Scientist: The target is the protein Sb8, with this sequence: MPFPTLEQLKQQCRLDEDTTVEDDLLKTYAQAAIKRAENYLNRRLYEEAVPATDPDGLVVSDDVTLAIMLTVGYWYENREAQSIPMGFKALLEPYRYIPL

The binder is a nanobody, numbered sequentially rather than by an antibody scheme, and it starts as: QVQLVESGGGLVQAGGSLRLSCAVSGRPLRNFLAGWFRQAPGKEREFVATILMNTGFTLYADSVKGRFTISRDTAKNMVFLQMNSLKIEDTALYYCAVIDVQGPDPDGGGNYWQYWGQGTQVTVSS

Predicted complex (target, then binder):
């Protein structure tokens, strides 16, 4: 499952598909949201396959894609935000790696 | 402050169909996750499906994929669950639930759906 597309991020932020002035901001927020998700999961995220060198990695599922979309939309509307949105943890919690 | 009302439950024969509705009212929400959950007697509540209102992006539990379809009407703030090819094991109390995704996680531990309806009973007979 791929990370959210730019089109999906524009839909989440209620931006017209053909407008490009916010593209770099949306990409920056998506990259930050991916990193926040990896930190919460304690796992690296991969679009296709987990490499043998990182057996604790996680292939992106629809739940992760949705959590990233929520986060980008939340930050886009709340440029001063210092936190994650409601729903982020609920979507990611089943996939957390908790070392023994 | 946010109110959810489910409807459309009832008795149906196996192989049949039902359509559940959830009306979301009270405080207006710019964007939310809406979901359906179900609980059979003696079992824990389980996730069925969710939809993100702004994008229409959906998730389904494996047990209902291909049989159930979640949809929304953004103008009316309504969420629907079309249930086809119903099985006896689909018998449960079905709940609508909502997360306001434009709000911050208030304590960093918001693992719970914020608002719940009272549920609508679906009973599948042989």
């Amino acid at each position: 499952m791929p990370f959210p597309t730019l089109e999906q991020l524009k839909q989440q932020c209620r931006l017209d598909e053909d407008t490009t002035v916010e593209d770099d901001l949306l990409k920056t927020y998506a990259q930050a949201a991916i990193k926040r998700a990896e930190n919460y999961l304690n796992r690296r995220l991969y679009e296709e396959a987990v490499p043998a060198t990182d057996p604790d990695g996680l292939v992106v599922s629809d739940d992760v894609t949705l959590a990233i979309m929520l986060t980008v939309g939340y930050w886009y509307e709340n440029r001063e935000a210092q936190s994650i949105p409601m729903g982020f943890k609920a979507l990611l919690e089943p996939y957390r790696y908790i070392p023994l | 402050q946010v109110q959810l009302v489910e409807s459309g439950g009832g008795l149906v024969q196996a192989g049949g169909s039902l359509r559940l509705s959830c009306a979301v009212s009270g405080r207006p929400l710019r964007n939310f996750l809406a979901g359906w959950f179900r609980q059979a007697p003696g079992k824990e509540r389980e996730f069925v499906a969710t939809i993100l209102m702004n994008t229409g992006f959906t998730l389904y539990a494996d047990s209902v994929k291909g049989r159930f379809t979640i949809s929304r009407d953004t103008a009316k703030n309504m969420v629907f669950l079309q249930m086809n090819s119903l099985k006896i094991e689909d018998t449960a109390l079905y709940y609508c639930a909502v997360i306001d995704v434009q709000g911050p996680d208030p304590d960093g531990g918001g693992n719970y759906w914020q608002y719940w309806g009272q549920g609508t009973q679906v009973t599948v007979s042989s």

Where does it sit?

Colleague: Across the target's helical residues Q11, Q12, L66 and L70, and its loop residues R14 and I84 to G87, near K89. All structures and binding outcomes here are computer predictions, not measurements.

Scientist: Take G103L and P106T in CDR3, written G103→L + P106→T. The binder's G103 makes a backbone hydrogen bond to the target's M86, and P106 rests against that methionine.

Colleague: The modelled interaction gets stronger, so both mutations stay. L103 keeps the backbone bond, while T106 has no lasting contact. Elsewhere, the binder's L33 trades the target's L70 for L91, and its L52 reaches Q12. The loop may settle differently, but neither mutation can be credited alone.

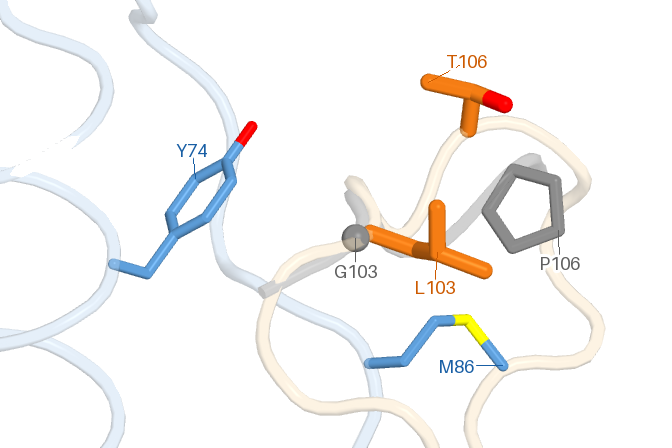
G103→L + P106→T near the target's Y74 and M86, with old side chains gray, new ones orange and target residues blue. Dashes in these pictures mark polar contacts in a single prediction; only those that persist from model to model count as bonds in the text.

Scientist: What about N31→A + L52→A + D100→F? N31 in CDR1 hydrogen-bonds to the target's R14, L52 in CDR2 lies against Q12, L66 and M69, and D100 in CDR3 grazes M86.

Colleague: That is a far poorer predicted binder, with no reliable placement. The alanines probably sacrifice a hydrogen bond and hydrophobic coverage, though the phenylalanine could also contribute.

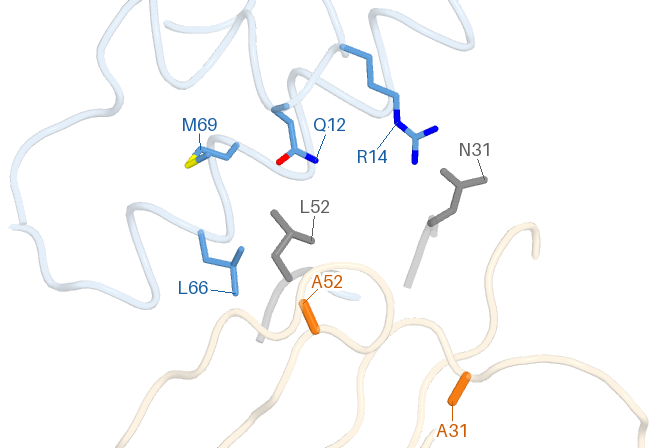
L52→A and N31→A with the target's Q12, R14, L66 and M69.

Scientist: And D100→E + N111→S, in CDR3? D100 skims the target's M86, while N111 hydrogen-bonds to Y40 and E93 and leans on K89.

Colleague: The modelled interaction weakens. E100 remains marginal, and S111 still meets K89 but loses both hydrogen bonds, perhaps because serine is too short.

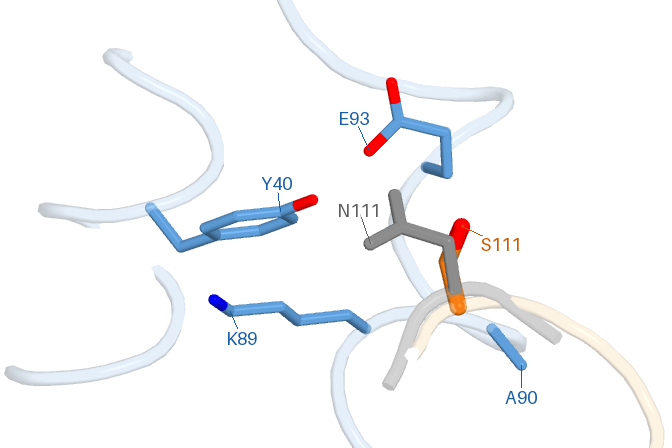
N111→S with the target's Y40, K89, A90 and E93.

Scientist: In CDR2, consider L52→Y + N54→D + T55→L. L52 touches the target's Q12, L66 and M69, and N54 hydrogen-bonds to R14 and the Q12 backbone. T55 bonds to Q11 through the backbone and contacts Q11, Q12 and M69.

Colleague: This mutant is a better predicted binder and becomes the best design so far. Y52 hydrogen-bonds to Q12 and covers L66 and L70, D54 forms a salt bridge with R14, and L55 lies along Q11 and Q12. Tyrosine's ring and hydroxyl plausibly suit this mixed surface, and aspartate complements arginine, but their shares can't be separated.

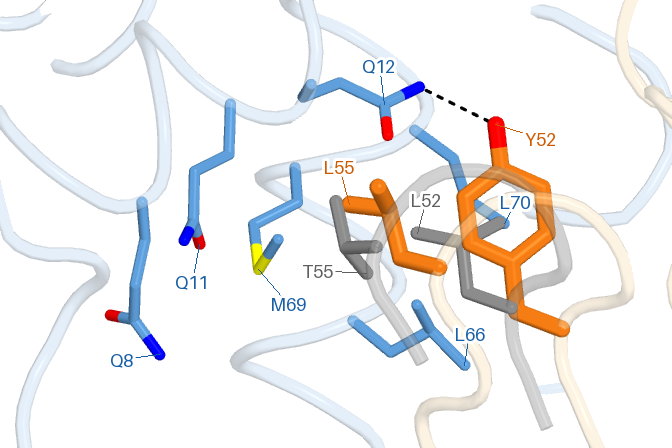
L52→Y and T55→L with the target's Q8, Q11, Q12, L66, M69 and L70.

Scientist: How does F57→L + D105→G fare? F57 in CDR2 covers the target's D62, T65 and L66. D105 in CDR3 bonds backbone to backbone with I84, touches M86 and forms a salt bridge with K89.

Colleague: It makes a poorer predicted binder. L57 contacts M69 instead, and G105 keeps only the backbone bond. Losing the ring's broad coverage, the charge pair, or both is the likely cost.

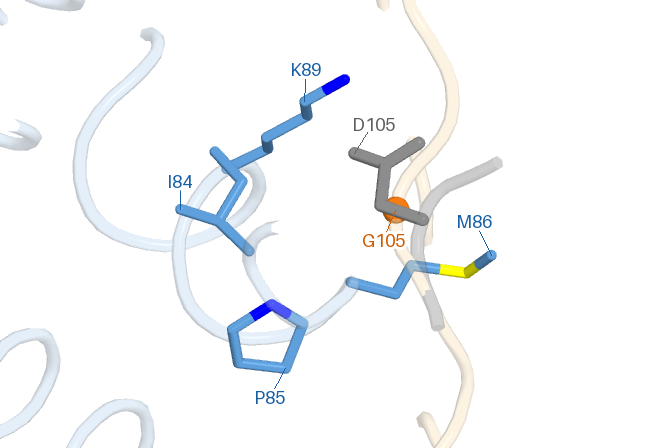
D105→G with the target's I84, P85, M86 and K89.

Scientist: Then R30→F + N111→I? R30 in CDR1 sits against the target's R14, positive beside positive, and N111 now contacts just K89.

Colleague: The modelled interaction is essentially unchanged, so neither is kept. F30 hardly reaches R14, I111 touches K89 and E93, and the binder's G110 gains a backbone bond to A90. Relieving the like-charge pairing brings no evident benefit in this combination.

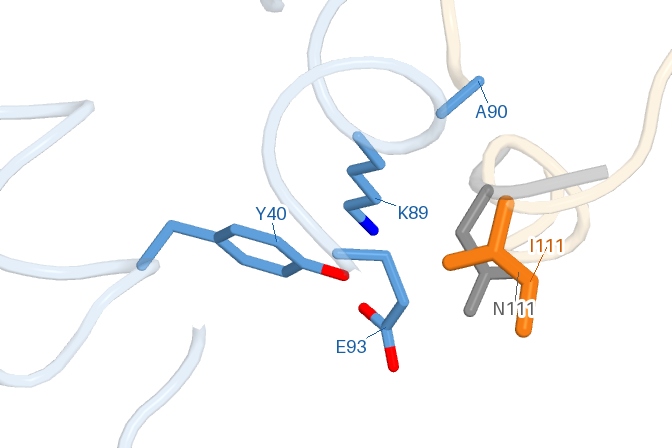
N111→I with the target's Y40, K89, A90 and E93.

Scientist: What happens with L33→F + G108→R? L33 in CDR1 nestles against the target's L70 and L91, and G108 in CDR3 brushes K89.

Colleague: The modelled interaction gets much weaker, and the binder's position is uncertain. Phenylalanine may crowd the leucines, or arginine may repel K89 and restrict a turn that needs glycine.

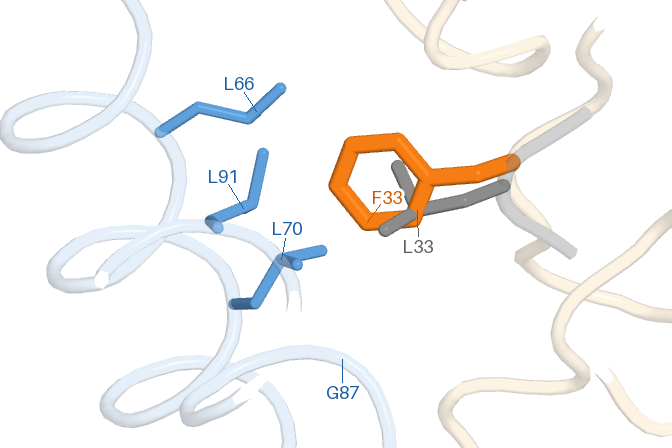
L33→F with the target's L66, L70, G87 and L91.

Scientist: Suppose we take D54→E + D100→S + Y112→S. D54 pairs with the target's R14, while D100 and Y112 in CDR3 only graze M86.

Colleague: The result is a poorer predicted binder. E54 retains the salt bridge and both serines are peripheral, but the binder's D105 loses its bridge to K89 and L103 its side-chain contact with M86. The serines may leave CDR3 less well supported.

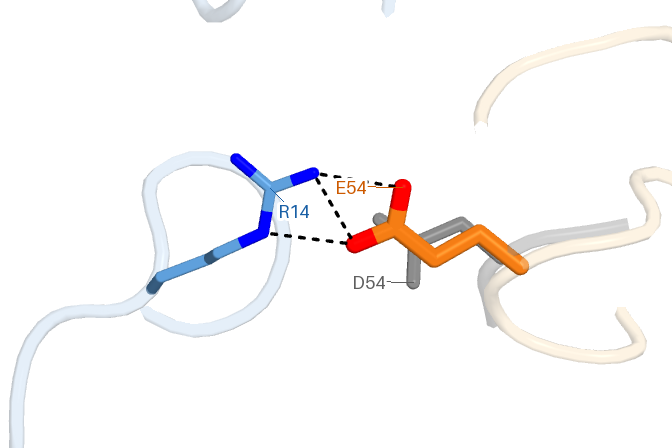
D54→E with the target's R14.

Scientist: And L103→F + P104→N? L103 meets the target's M86 through both backbone and side chain, and P104 lightly touches Y74 and S83 to M86.

Colleague: Here the modelled interaction weakens sharply, leaving no trustworthy arrangement. Proline's rigidity may hold the neighbouring backbone bonds in register, or phenylalanine may be too bulky.

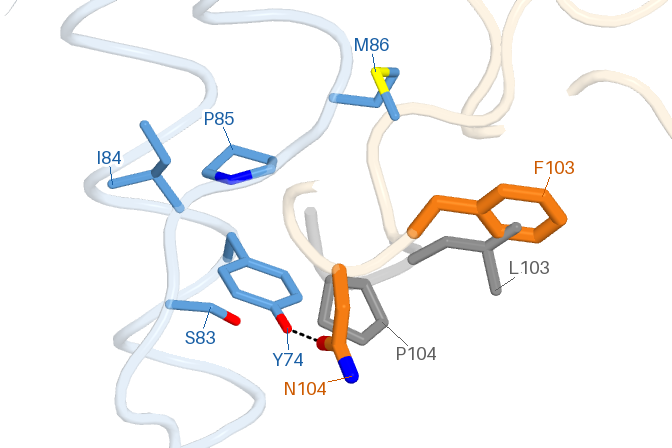
P104→N and L103→F with the target's Y74 and S83 to M86.

Scientist: Staying in CDR3, what of V101→L + D105→I? V101 touches the target's L70, and D105 engages I84, M86 and K89.

Colleague: It is a much poorer predicted binder, and its placement is unresolved. Isoleucine can't form the K89 salt bridge, and leucine may fit badly beside L70. Both replacements of D105 accompany losses, which suggests the aspartate matters, though neither comes alone.

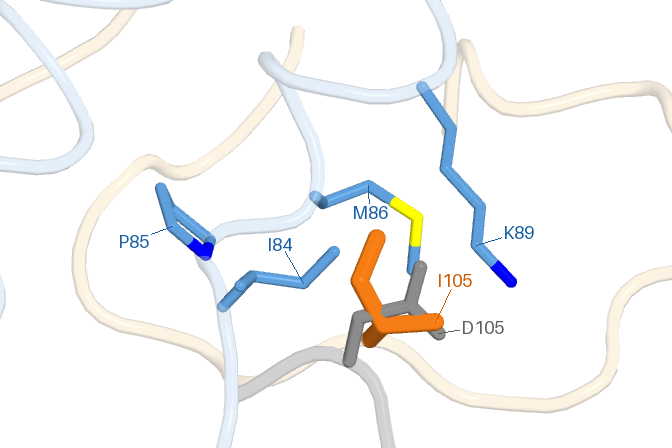
D105→I with the target's I84, P85, M86 and K89.

Scientist: How about R30→S + Q102→N + N111→D? R30 adjoins the target's R14, Q102 in CDR3 hydrogen-bonds to N78, and N111 rests on K89.

Colleague: The modelled interaction gets weaker. S30 and D111 make no consistent contacts, and N102 merely brushes Y74. The binder's Y112 picks up Y40, K89 and A90, but that doesn't compensate. Aspartate at 111 may be unwelcome near the target's acidic E93.

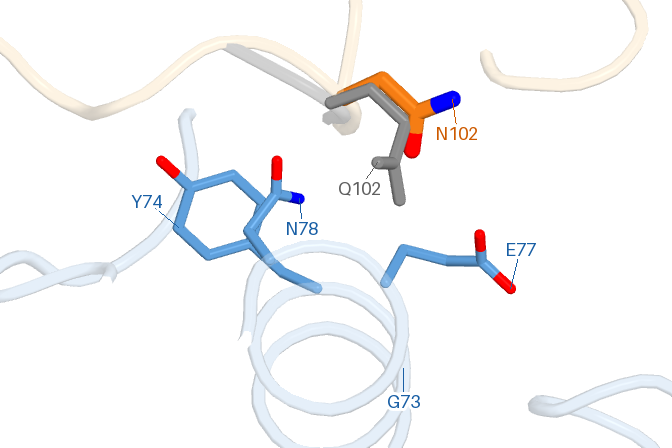
Q102→N with the target's G73, Y74, E77 and N78.

Scientist: Consider L55→S + I99→V. L55 lies along the target's Q11 and Q12, and I99 in CDR3 sits against M86 and G87.

Colleague: That gives a far poorer predicted binder, with no dependable geometry. Both side chains shrink and may leave gaps. Earlier designs have threonine at 55, so I99 is a suspect, but this pair can't settle it.

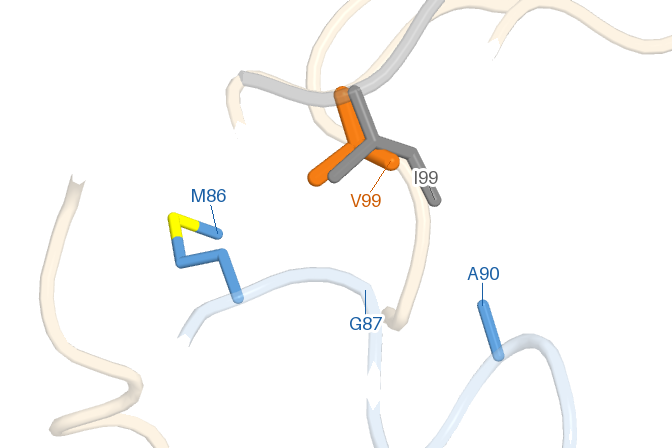
I99→V with the target's M86, G87 and A90.

Scientist: What about R30→H + L33→M in CDR1? R30 contacts the target's R14, and L33 contacts L70 and L91.

Colleague: The modelled interaction becomes far weaker. Yet M33 touches the same leucines, H30 still grazes R14, and the only other loss is the side-chain contact between the binder's L103 and M86. The contacts don't explain so large a drop.

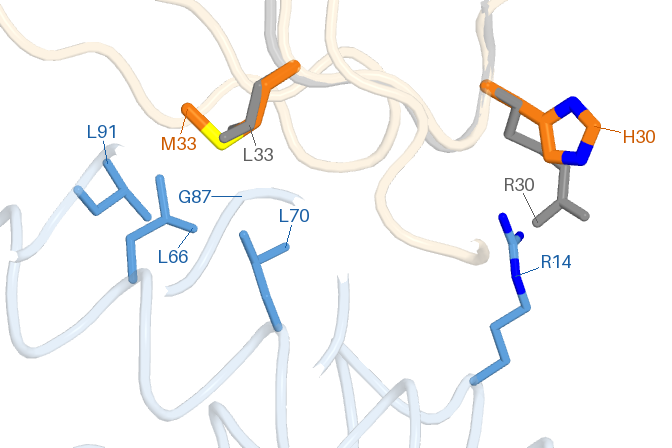
L33→M and R30→H with the target's R14, L66, L70, G87 and L91.

Scientist: And Y52→W + L59→G in CDR2? Y52 hydrogen-bonds to the target's Q12 and covers L66 and L70, while L59 rests on D62 and D63.

Colleague: A much poorer predicted binder results. W52 preserves the hydrogen bond and leucine contacts but packs less against Q12. G59 scarcely reaches the aspartates, and the binder's F57 loses D62. Removing leucine probably loosens this edge, although tryptophan's bulk could contribute.

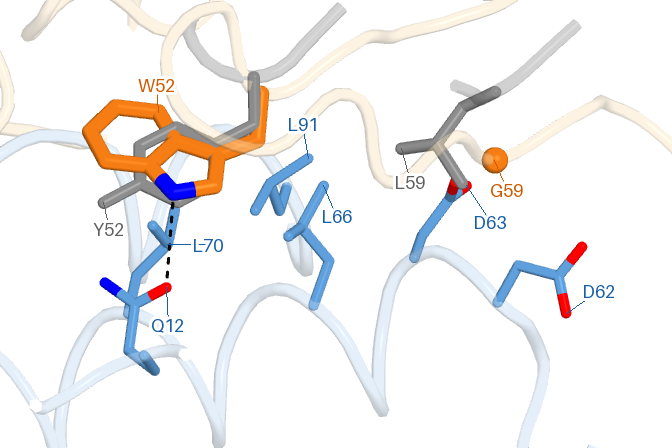
Y52→W and L59→G with the target's Q12, D62, D63, L66, L70 and L91.

Scientist: How does Q102→T + N111→R do? Q102 hydrogen-bonds to the target's N78, and N111 leans on K89.

Colleague: The modelled interaction strengthens, and both are carried forward. T102 only skims Y74, but R111 lies along K89 and forms a salt bridge with E93, despite the target's positive R96 nearby. The binder's G110 also bonds to the A90 backbone. That backbone bond appears with I111 too, without a gain, so the salt bridge is the likelier reason, though T102 may help.

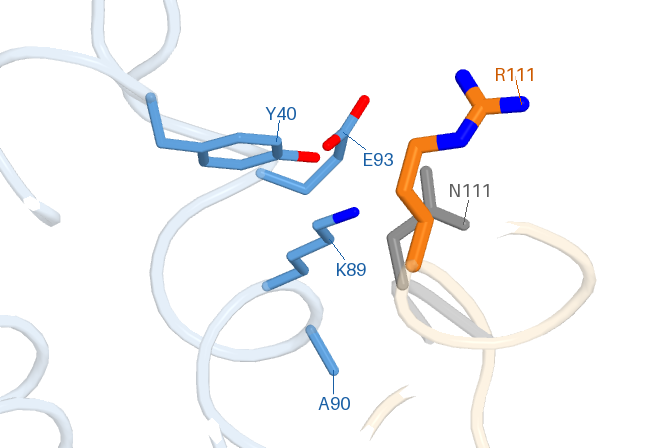
N111→R with the target's Y40, K89, A90 and E93.

Scientist: What of Y52→F + L59→D + W113→M? Y52 meets the target's Q12, L66 and L70, L59 touches D62 and D63, and W113 in CDR3 grazes A90.

Colleague: This is a far poorer predicted binder, with no credible placement. Phenylalanine lacks the hydroxyl for Q12, and D59 would set a negative charge beside two others. Losing tryptophan might also unsettle CDR3.

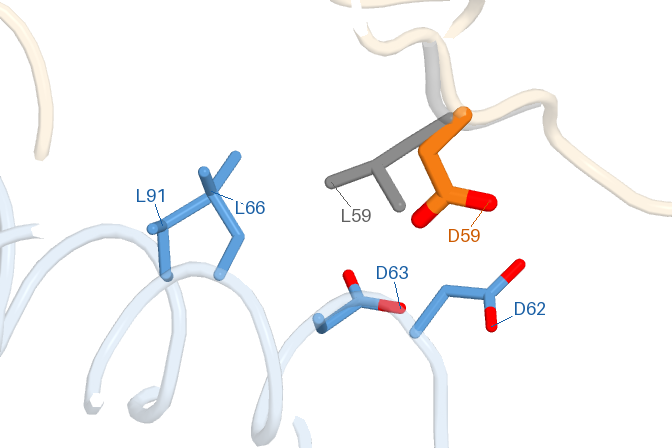
L59→D laid onto the earlier design's pose, with the target's D62, D63, L66 and L91.

Scientist: Which design is best overall?

Colleague: The one carrying L52→Y + N54→D + T55→L + Q102→T + G103→L + P106→T + N111→R. It is a far better predicted binder than the start, with a confidently modelled interface: QVQLVESGGGLVQAGGSLRLSCAVSGRPLRNFLAGWFRQAPGKEREFVATIYMDLGFTLYADSVKGRFTISRDTAKNMVFLQMNSLKIEDTALYYCAVIDVTLPDTDGGGRYWQYWGQGTQVTVSS

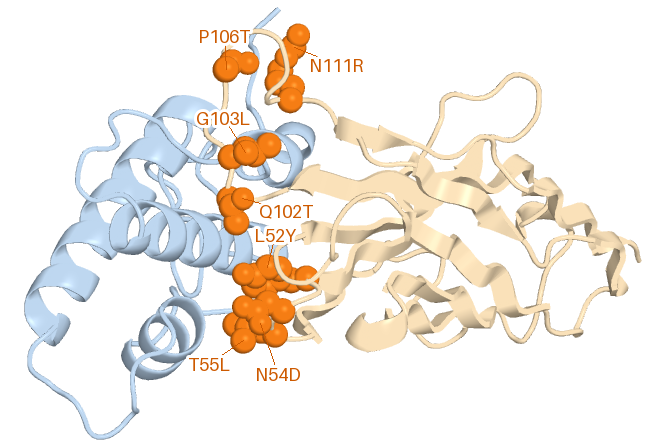
The whole final complex, target pale blue and binder pale orange, with side chains that differ from the start as orange spheres.

Scientist: So what does this target want from a binder?

Colleague: The predictions favor closely fitted hydrophobic side chains: the binder's L33, F57 and V101 against the target's L66, L70 and L91, and I99 against M86 and G87. Y52 adds a ring with a hydrogen bond to Q12, while L55 and L59 cover the edges. CDR3 holds the target's I84, M86 and A90 through backbone bonds from 105, 103 and 110. Complementary charges surround these contacts: the binder's D54 with R14, D105 with K89, and R111 with E93.

The predictions disfavor resizing the fitted hydrophobic residues, replacing P104 or D105, and putting acids at 59 or 111, near the target's own. Because the mutations come in groups, each single-position preference remains an inference.